# Substitutions in a nanobody against a bacterial cyclophilin-like protein

The target is a bacterial cyclophilin-like domain-containing protein.

Target sequence: MLKVKIDSVDVSVLWEKNESVEALRTIACKAPVNISTKMYGGFEQVGELGTALPHSDTEITSAPGDILLYCGSMIVLFYGKNTWSYTRLGRITGKTPEELKELLGKEHVTVSITSENTEK

Starting nanobody, numbered sequentially along the chain: EVQLVESGGGLVQPGGSLRLSCAASGFDFEYATMSWVRQAPGKGLEWVATIYPFGSKTDYVDSVKGRFTISRDNAKKSLYLQMNSLRAEDTAVYYCAKARRGNGRLTIEYRGQGTLVTVSS

Structure prediction before any mutation:
Amino acid sequence: MLKVKIDSVDVSVLWEKNESVEALRTIACKAPVNISTKMYGGFEQVGELGTALPHSDTEITSAPGDILLYCGSMIVLFYGKNTWSYTRLGRITGKTPEELKELLGKEHVTVSITSENTEK
Amino acid sequence: EVQLVESGGGLVQPGGSLRLSCAASGFDFEYATMSWVRQAPGKGLEWVATIYPFGSKTDYVDSVKGRFTISRDNAKKSLYLQMNSLRAEDTAVYYCAKARRGNGRLTIEYRGQGTLVTVSS
Repeated sequence: MLKVKIDSVDVSVLWEKNESVEALRTIACKAPVNISTKMYGGFEQVGELGTALPHSDTEITSAPGDILLYCGSMIVLFYGKNTWSYTRLGRITGKTPEELKELLGKEHVTVSITSENTEK
Repeated sequence: EVQLVESGGGLVQPGGSLRLSCAASGFDFEYATMSWVRQAPGKGLEWVATIYPFGSKTDYVDSVKGRFTISRDNAKKSLYLQMNSLRAEDTAVYYCAKARRGNGRLTIEYRGQGTLVTVSS
């Protein structure tokens, strides 16, 4: 199970069922994925994953909460609307657009993606 | 405060090569989408090539594919265009540009003053 923390805030994510997300799970199982992001355009945070993932880019118009893959190697967390070429990874759930803007509408955030080993 | 300074232009014979450089400052270069655009004498601006943040992807206009290579050095905040197999129709002023992406298109946010490339026998 992939867990996401943005700065100090745990967020719930509904993940896509695709090869990009499966590759991300594999990477996160080996070590936490920590991403420093930078605000872009007033609608998204963009950060380098440090590796390329399998991707199937299409033209997508984002919605607040979307987590998309950009150019196969950058993760993008949206609090607004933009249209560009992306691969879907998932969507943050349980937060209003205003809460997402408060969380993500900064100069930068740190995103931590970890895999909980399911060993009980 | 954004500055883009091109260099490396000059006179070259057809079939020759040149390497253009662009020194960038005043913005987070590694996060920027960067382009080369050119303007031939008496013509409008033509997009030549784009390199996306961190060097993740490149695109070229069809007329330069296989001859030109765009690259970046994020540590040096520098953009490059290697131009091989130059032709007379490549004669132009070449501009380094910081591009903005959104709503399905790239637009020029900033460009430098340009460097002249003349291809003449």

None of these binders has been made or assayed, and all structures and effects on binding are computed predictions.

Trial 1. The starting design is the first reference, and R100F changes an arginine in its CDR3 loop that only grazes the target's Tyr40 and Phe43. By the model, the variant is less likely to bind, so it is set aside. It has no dependable predicted position on the target. A phenyl ring beside two aromatic residues is chemically plausible, and the contacts do not explain the loss.

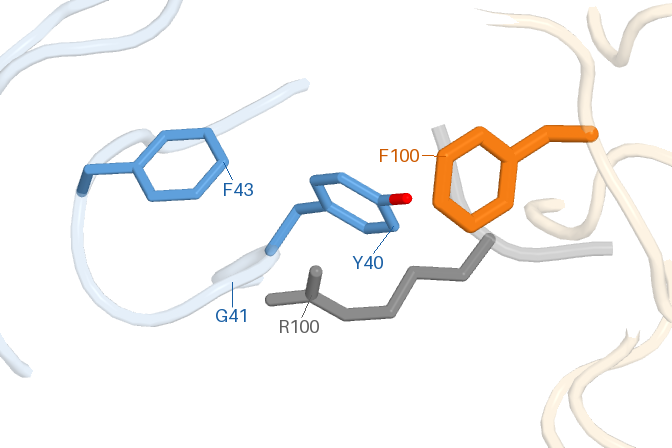
R100F near target Tyr40, Gly41 and Phe43, with the variant laid onto the reference pose, the old side chain gray, the new one orange and target residues blue. Throughout, dashed lines are the polar contacts of just the one model drawn; the text follows the consensus of the predictions, so the two can differ.

Trial 2. R101H alters the next CDR3 residue. Binder Arg101 lies against the target's Tyr40, Tyr70 and Trp84, forms a salt bridge with Glu44, and hydrogen-bonds to Tyr70 and Tyr86, with a backbone hydrogen bond to Tyr40 as well. The model rates this variant less likely to bind, and arginine stays. No reliable complex emerges. Histidine is shorter and mostly uncharged, so it probably cannot reach Glu44 or supply the same hydrogen bonds.

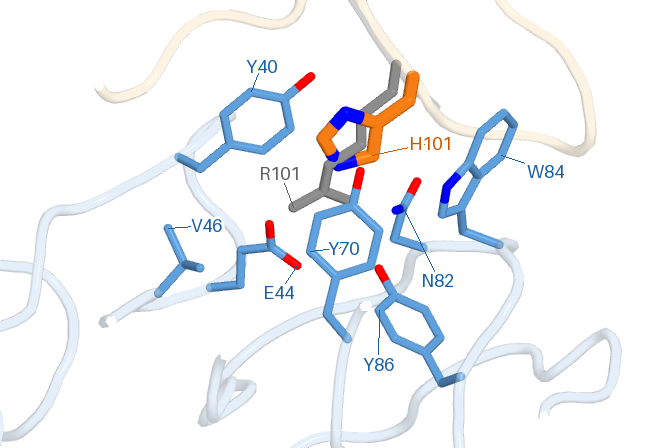
R101H among target Tyr40, Glu44, Val46, Tyr70, Asn82, Trp84 and Tyr86.

Trial 3. R100G removes the binder side chain that brushes target Tyr40 and Phe43. Binding becomes less likely in the prediction, and the reference is unchanged. The model cannot place the variant with any certainty. Glycine allows many more backbone conformations, so it may loosen the loop right beside Arg101.

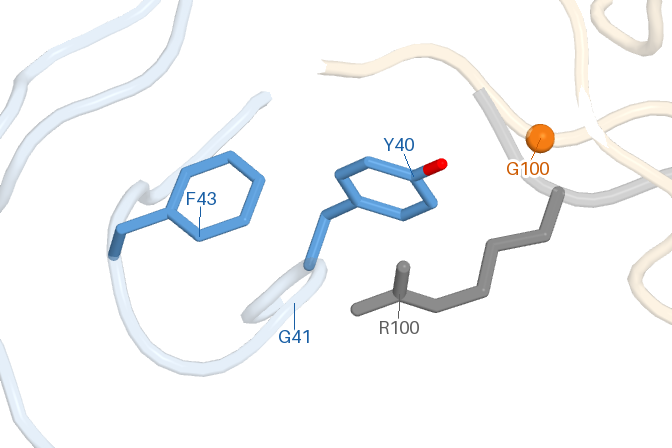
R100G beside target Tyr40, Gly41 and Phe43.

Trial 4. Y31D and L106I come together. Binder Tyr31, in CDR1, rests against target Lys38, while Leu106, in CDR3, rests against target Trp84. The pair leaves the nanobody less likely to bind, by the model, and is dropped. The new contacts are uncertain. Aspartate could attract a lysine but gives up tyrosine's broad ring, and isoleucine branches closer to the backbone than leucine. Either change could be responsible.

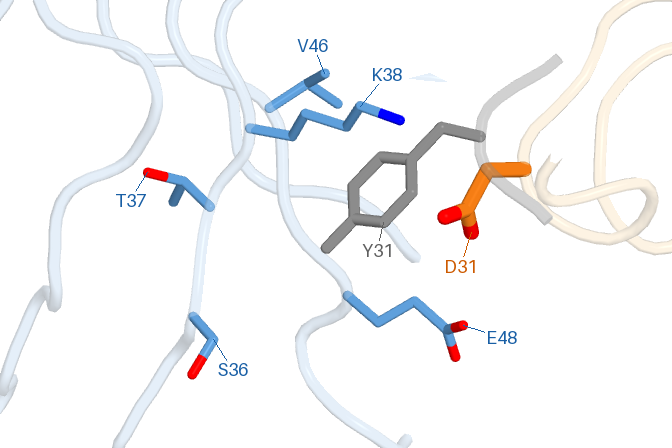
Y31D with target Ser36, Thr37, Lys38, Val46 and Glu48.

Trial 5. P53V is paired with R105K. In CDR2, Pro53 sits against the target's Tyr70 and Met74; in CDR3, Arg105 only skims target Trp84. The variant comes out less likely to bind in the model, and neither substitution is kept. Its placement is unresolved. Proline's rigid ring may help shape CDR2, but that effect cannot be separated from the change at 105.

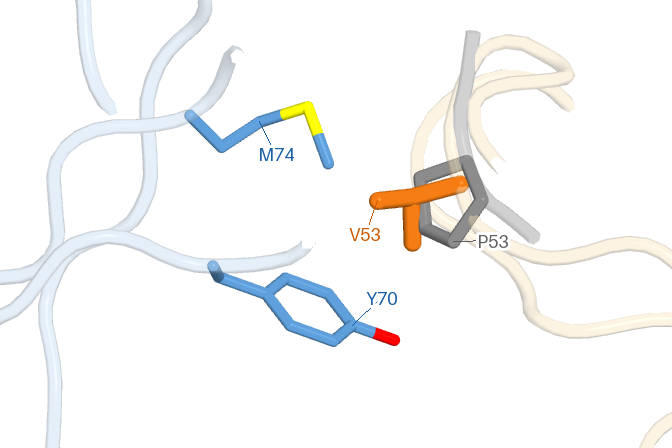
P53V next to target Tyr70 and Met74.

Trial 6. S56A removes the hydroxyl from a CDR2 serine in light contact with target Cys71, Ser73 and Met74. The model finds this design more likely to bind, and it becomes the reference. Ala56 touches the same residues just as lightly, so the contacts offer no clear explanation. A small nonpolar side chain may suit the nearby cysteine and methionine better than a hydroxyl that prefers water.

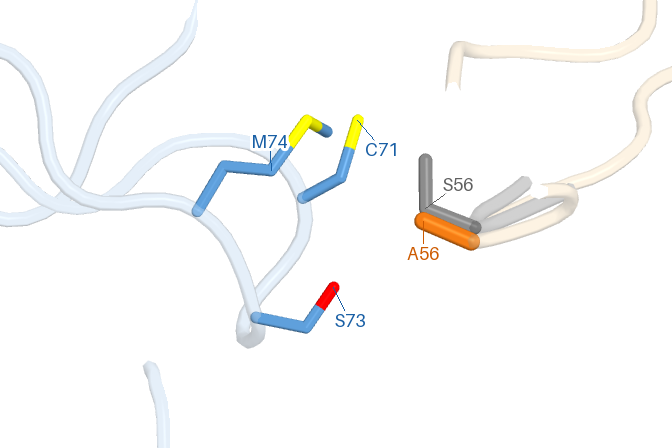
S56A near target Cys71, Ser73 and Met74.

Trial 7. A56S restores serine at the binder position bordering target Cys71, Ser73 and Met74, while A99T enlarges a CDR3 alanine that grazes target Tyr40. Together they make binding less likely, by the model, so both alanines remain. There is no trustworthy complex to inspect. Undoing the previous gain could account for the result, which leaves the effect of threonine unknown.

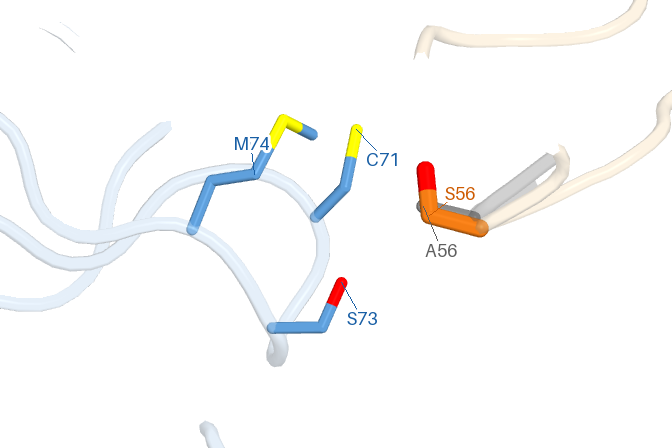
A56S near target Cys71, Ser73 and Met74.

Trial 8. R100F is applied to the reference carrying Ala56, in which Arg100 makes only glancing contact with target Tyr40 and Phe43. The variant is predicted to be more likely to bind and takes over as the reference. Phe100 settles against the target's Tyr40, Gly41 and Phe43, plausibly covering this aromatic patch better than a flexible, charged arginine. Yet the same substitution lost in trial 1, and the two variants differ only at position 56. The benefit therefore seems to depend on Ala56, perhaps because the ring helps only when CDR2 is well seated.

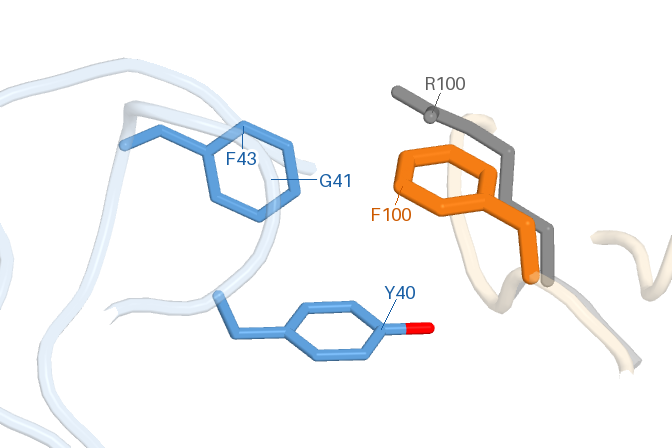
R100F with target Tyr40, Gly41 and Phe43.

Trial 9. T58I and A99V make two binder positions more hydrophobic. Thr58, in CDR2, has no consistent contact with the target, and Ala99 just reaches target Tyr40. By the model, the result is more likely to bind, and both substitutions join the reference. Ile58 still lacks a regular partner, and Val99 still only grazes Tyr40, so direct contacts do not explain the gain. One or both may steady the nanobody's own loops.

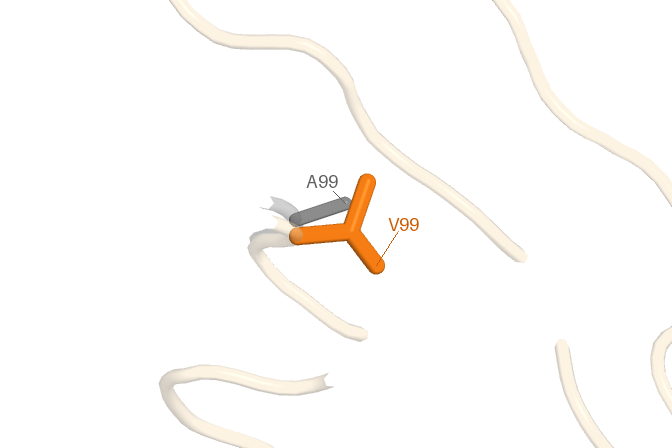
A99V, with no target residue close enough to be drawn.

Trial 10. R101G deletes the binder side chain that pairs with target Glu44, hydrogen-bonds to Tyr70 and Tyr86, and lies among Tyr40, Tyr70 and Trp84. The model judges the variant far less likely to bind, and Arg101 is retained. No convincing arrangement of the two proteins is found. Taken with the histidine result, this suggests that the site needs arginine's long reach and flat, positively charged tip.

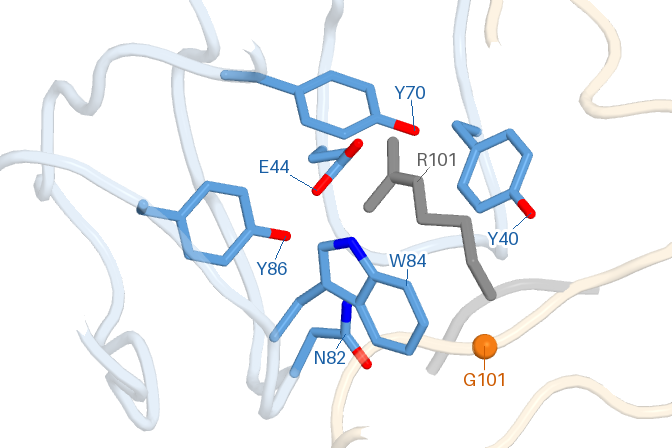
R101G laid onto the reference pose, with target Tyr40, Glu44, Tyr70, Asn82, Trp84 and Tyr86.

Trial 11. F54S puts a small polar residue in place of the CDR2 phenylalanine that leans on target Glu48 and Met74. Predicted binding is far less likely, and the substitution is discarded. The variant finds no well-defined place on the target. Serine probably cannot cover the methionine and the nonpolar stem of the glutamate as the ring does.

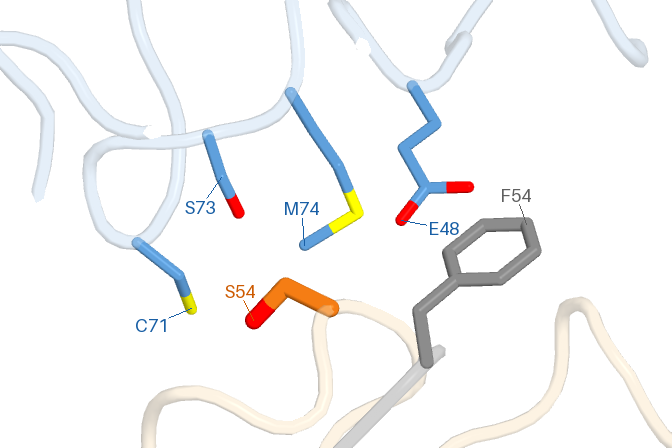
F54S laid onto the reference pose, with target Glu48, Cys71, Ser73 and Met74.

Trial 12. F54V replaces the same ring, which contacts target Glu48 and Met74, with a short, branched hydrophobic side chain. This design is also far less likely to bind, according to the model, and Phe54 stays. Its contacts cannot be read reliably. Since valine fails as serine does, nonpolar character alone appears insufficient, and the ring's reach or flat shape probably matters.

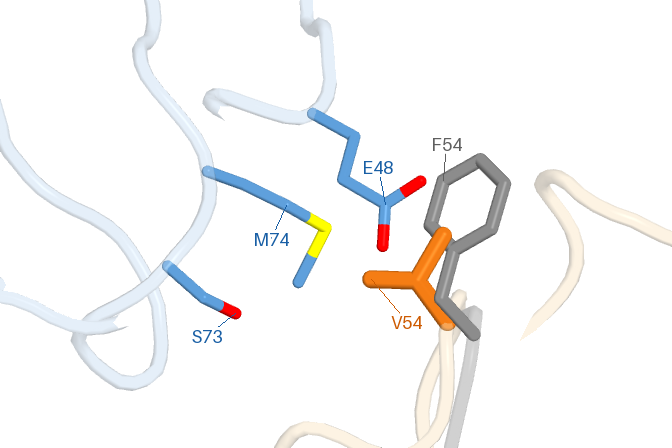
F54V laid onto the reference pose, with target Glu48, Ser73 and Met74.

Trial 13. Y52W enlarges a CDR2 aromatic residue that, in the reference, lies against target Tyr70, Cys71 and Trp84. The model makes the variant far less likely to bind, so it is not carried forward. Trp52 keeps contact with Tyr70 and Cys71 and gains a hydrogen bond to Tyr70. However, it no longer rests on Trp84, and binder Lys57 loses its contact with Cys71. The larger ring seems to disturb the local fit by more than a new hydrogen bond can repay.

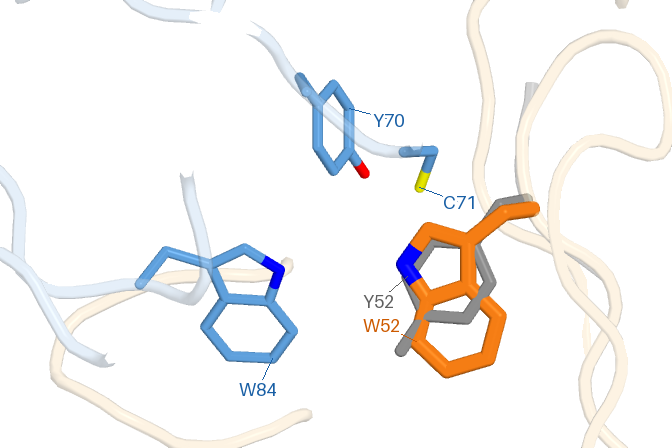
Y52W with target Tyr70, Cys71 and Trp84.

Trial 14. Y52F and F100R are combined. Binder Tyr52 meets target Tyr70, Cys71 and Trp84, and binder Phe100 covers target Tyr40 and Phe43. With both changed, the nanobody is far less likely to bind in the model, and the reference holds. Phe52 keeps the tyrosine's partners, but Arg100 only brushes Tyr40, and binder Asn103 loses a backbone hydrogen bond to target Asn82. Losing the ring at 100 is a likely contributor, given trial 8, although the missing hydroxyl at 52 may also matter.

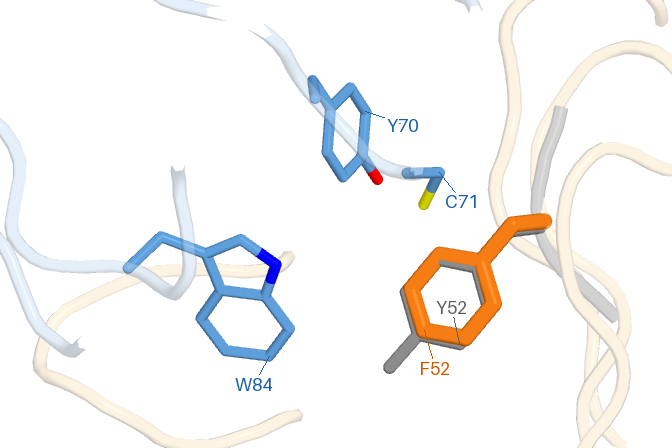
Y52F with target Tyr70, Cys71 and Trp84.

Trial 15. F54N swaps the binder ring lying over target Glu48 and Met74 for a polar amide. Binding is far less likely, by the model, and the variant is rejected. No dependable complex is predicted. Asparagine has a planar end but is small and polar, so all three replacements at 54 point to a need for a broad nonpolar surface.

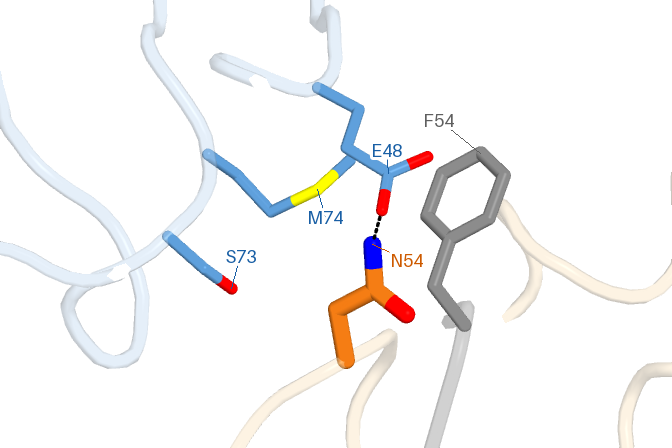
F54N near target Glu48, Ser73 and Met74.

The best design overall is the reference from trial 9, carrying S56A, T58I, A99V and R100F. By the model it is far more likely to bind than the starting nanobody, though confidence in its predicted interface is only moderate.

Final sequence: EVQLVESGGGLVQPGGSLRLSCAASGFDFEYATMSWVRQAPGKGLEWVATIYPFGAKIDYVDSVKGRFTISRDNAKKSLYLQMNSLRAEDTAVYYCAKVFRGNGRLTIEYRGQGTLVTVSS

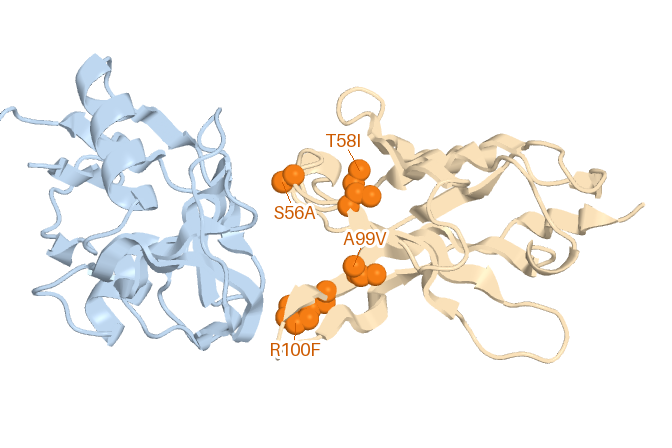
The final complex, with the target pale blue, the binder pale orange and the side chains that differ from the start as orange spheres.

The predictions favor a binder anchored by Arg101, whose charge meets target Glu44 amid Tyr40, Tyr70, Trp84 and Tyr86. Around it they favor aromatic side chains: Tyr52 against target Tyr70, Cys71 and Trp84, Phe54 over target Glu48 and Met74, and Phe100 on target Tyr40 and Phe43. Phe100 helps only in designs with the small, nonpolar Ala56, which in the final complex sits against target Cys71. The hydrophobic Ile58 and Val99 are favored as a pair, despite little direct contact.

Other modelled contacts look worth preserving, although none is tested alone. In CDR1, Asp28 forms a salt bridge with target Lys38, though it also lies near the like-charged Glu107, and Tyr31 contacts target Lys38, Val46 and the backbone of Ser36. In CDR2, Pro53 meets target Met74 and Lys57 meets target Cys71. In CDR3, Asn103 and Gly104 pair backbone to backbone with target Thr83, while Leu106 rests on target Trp84.

The predictions disfavor shortening and neutralizing binder Arg101, putting a small side chain at 54, enlarging 52 to tryptophan, and placing glycine at 100.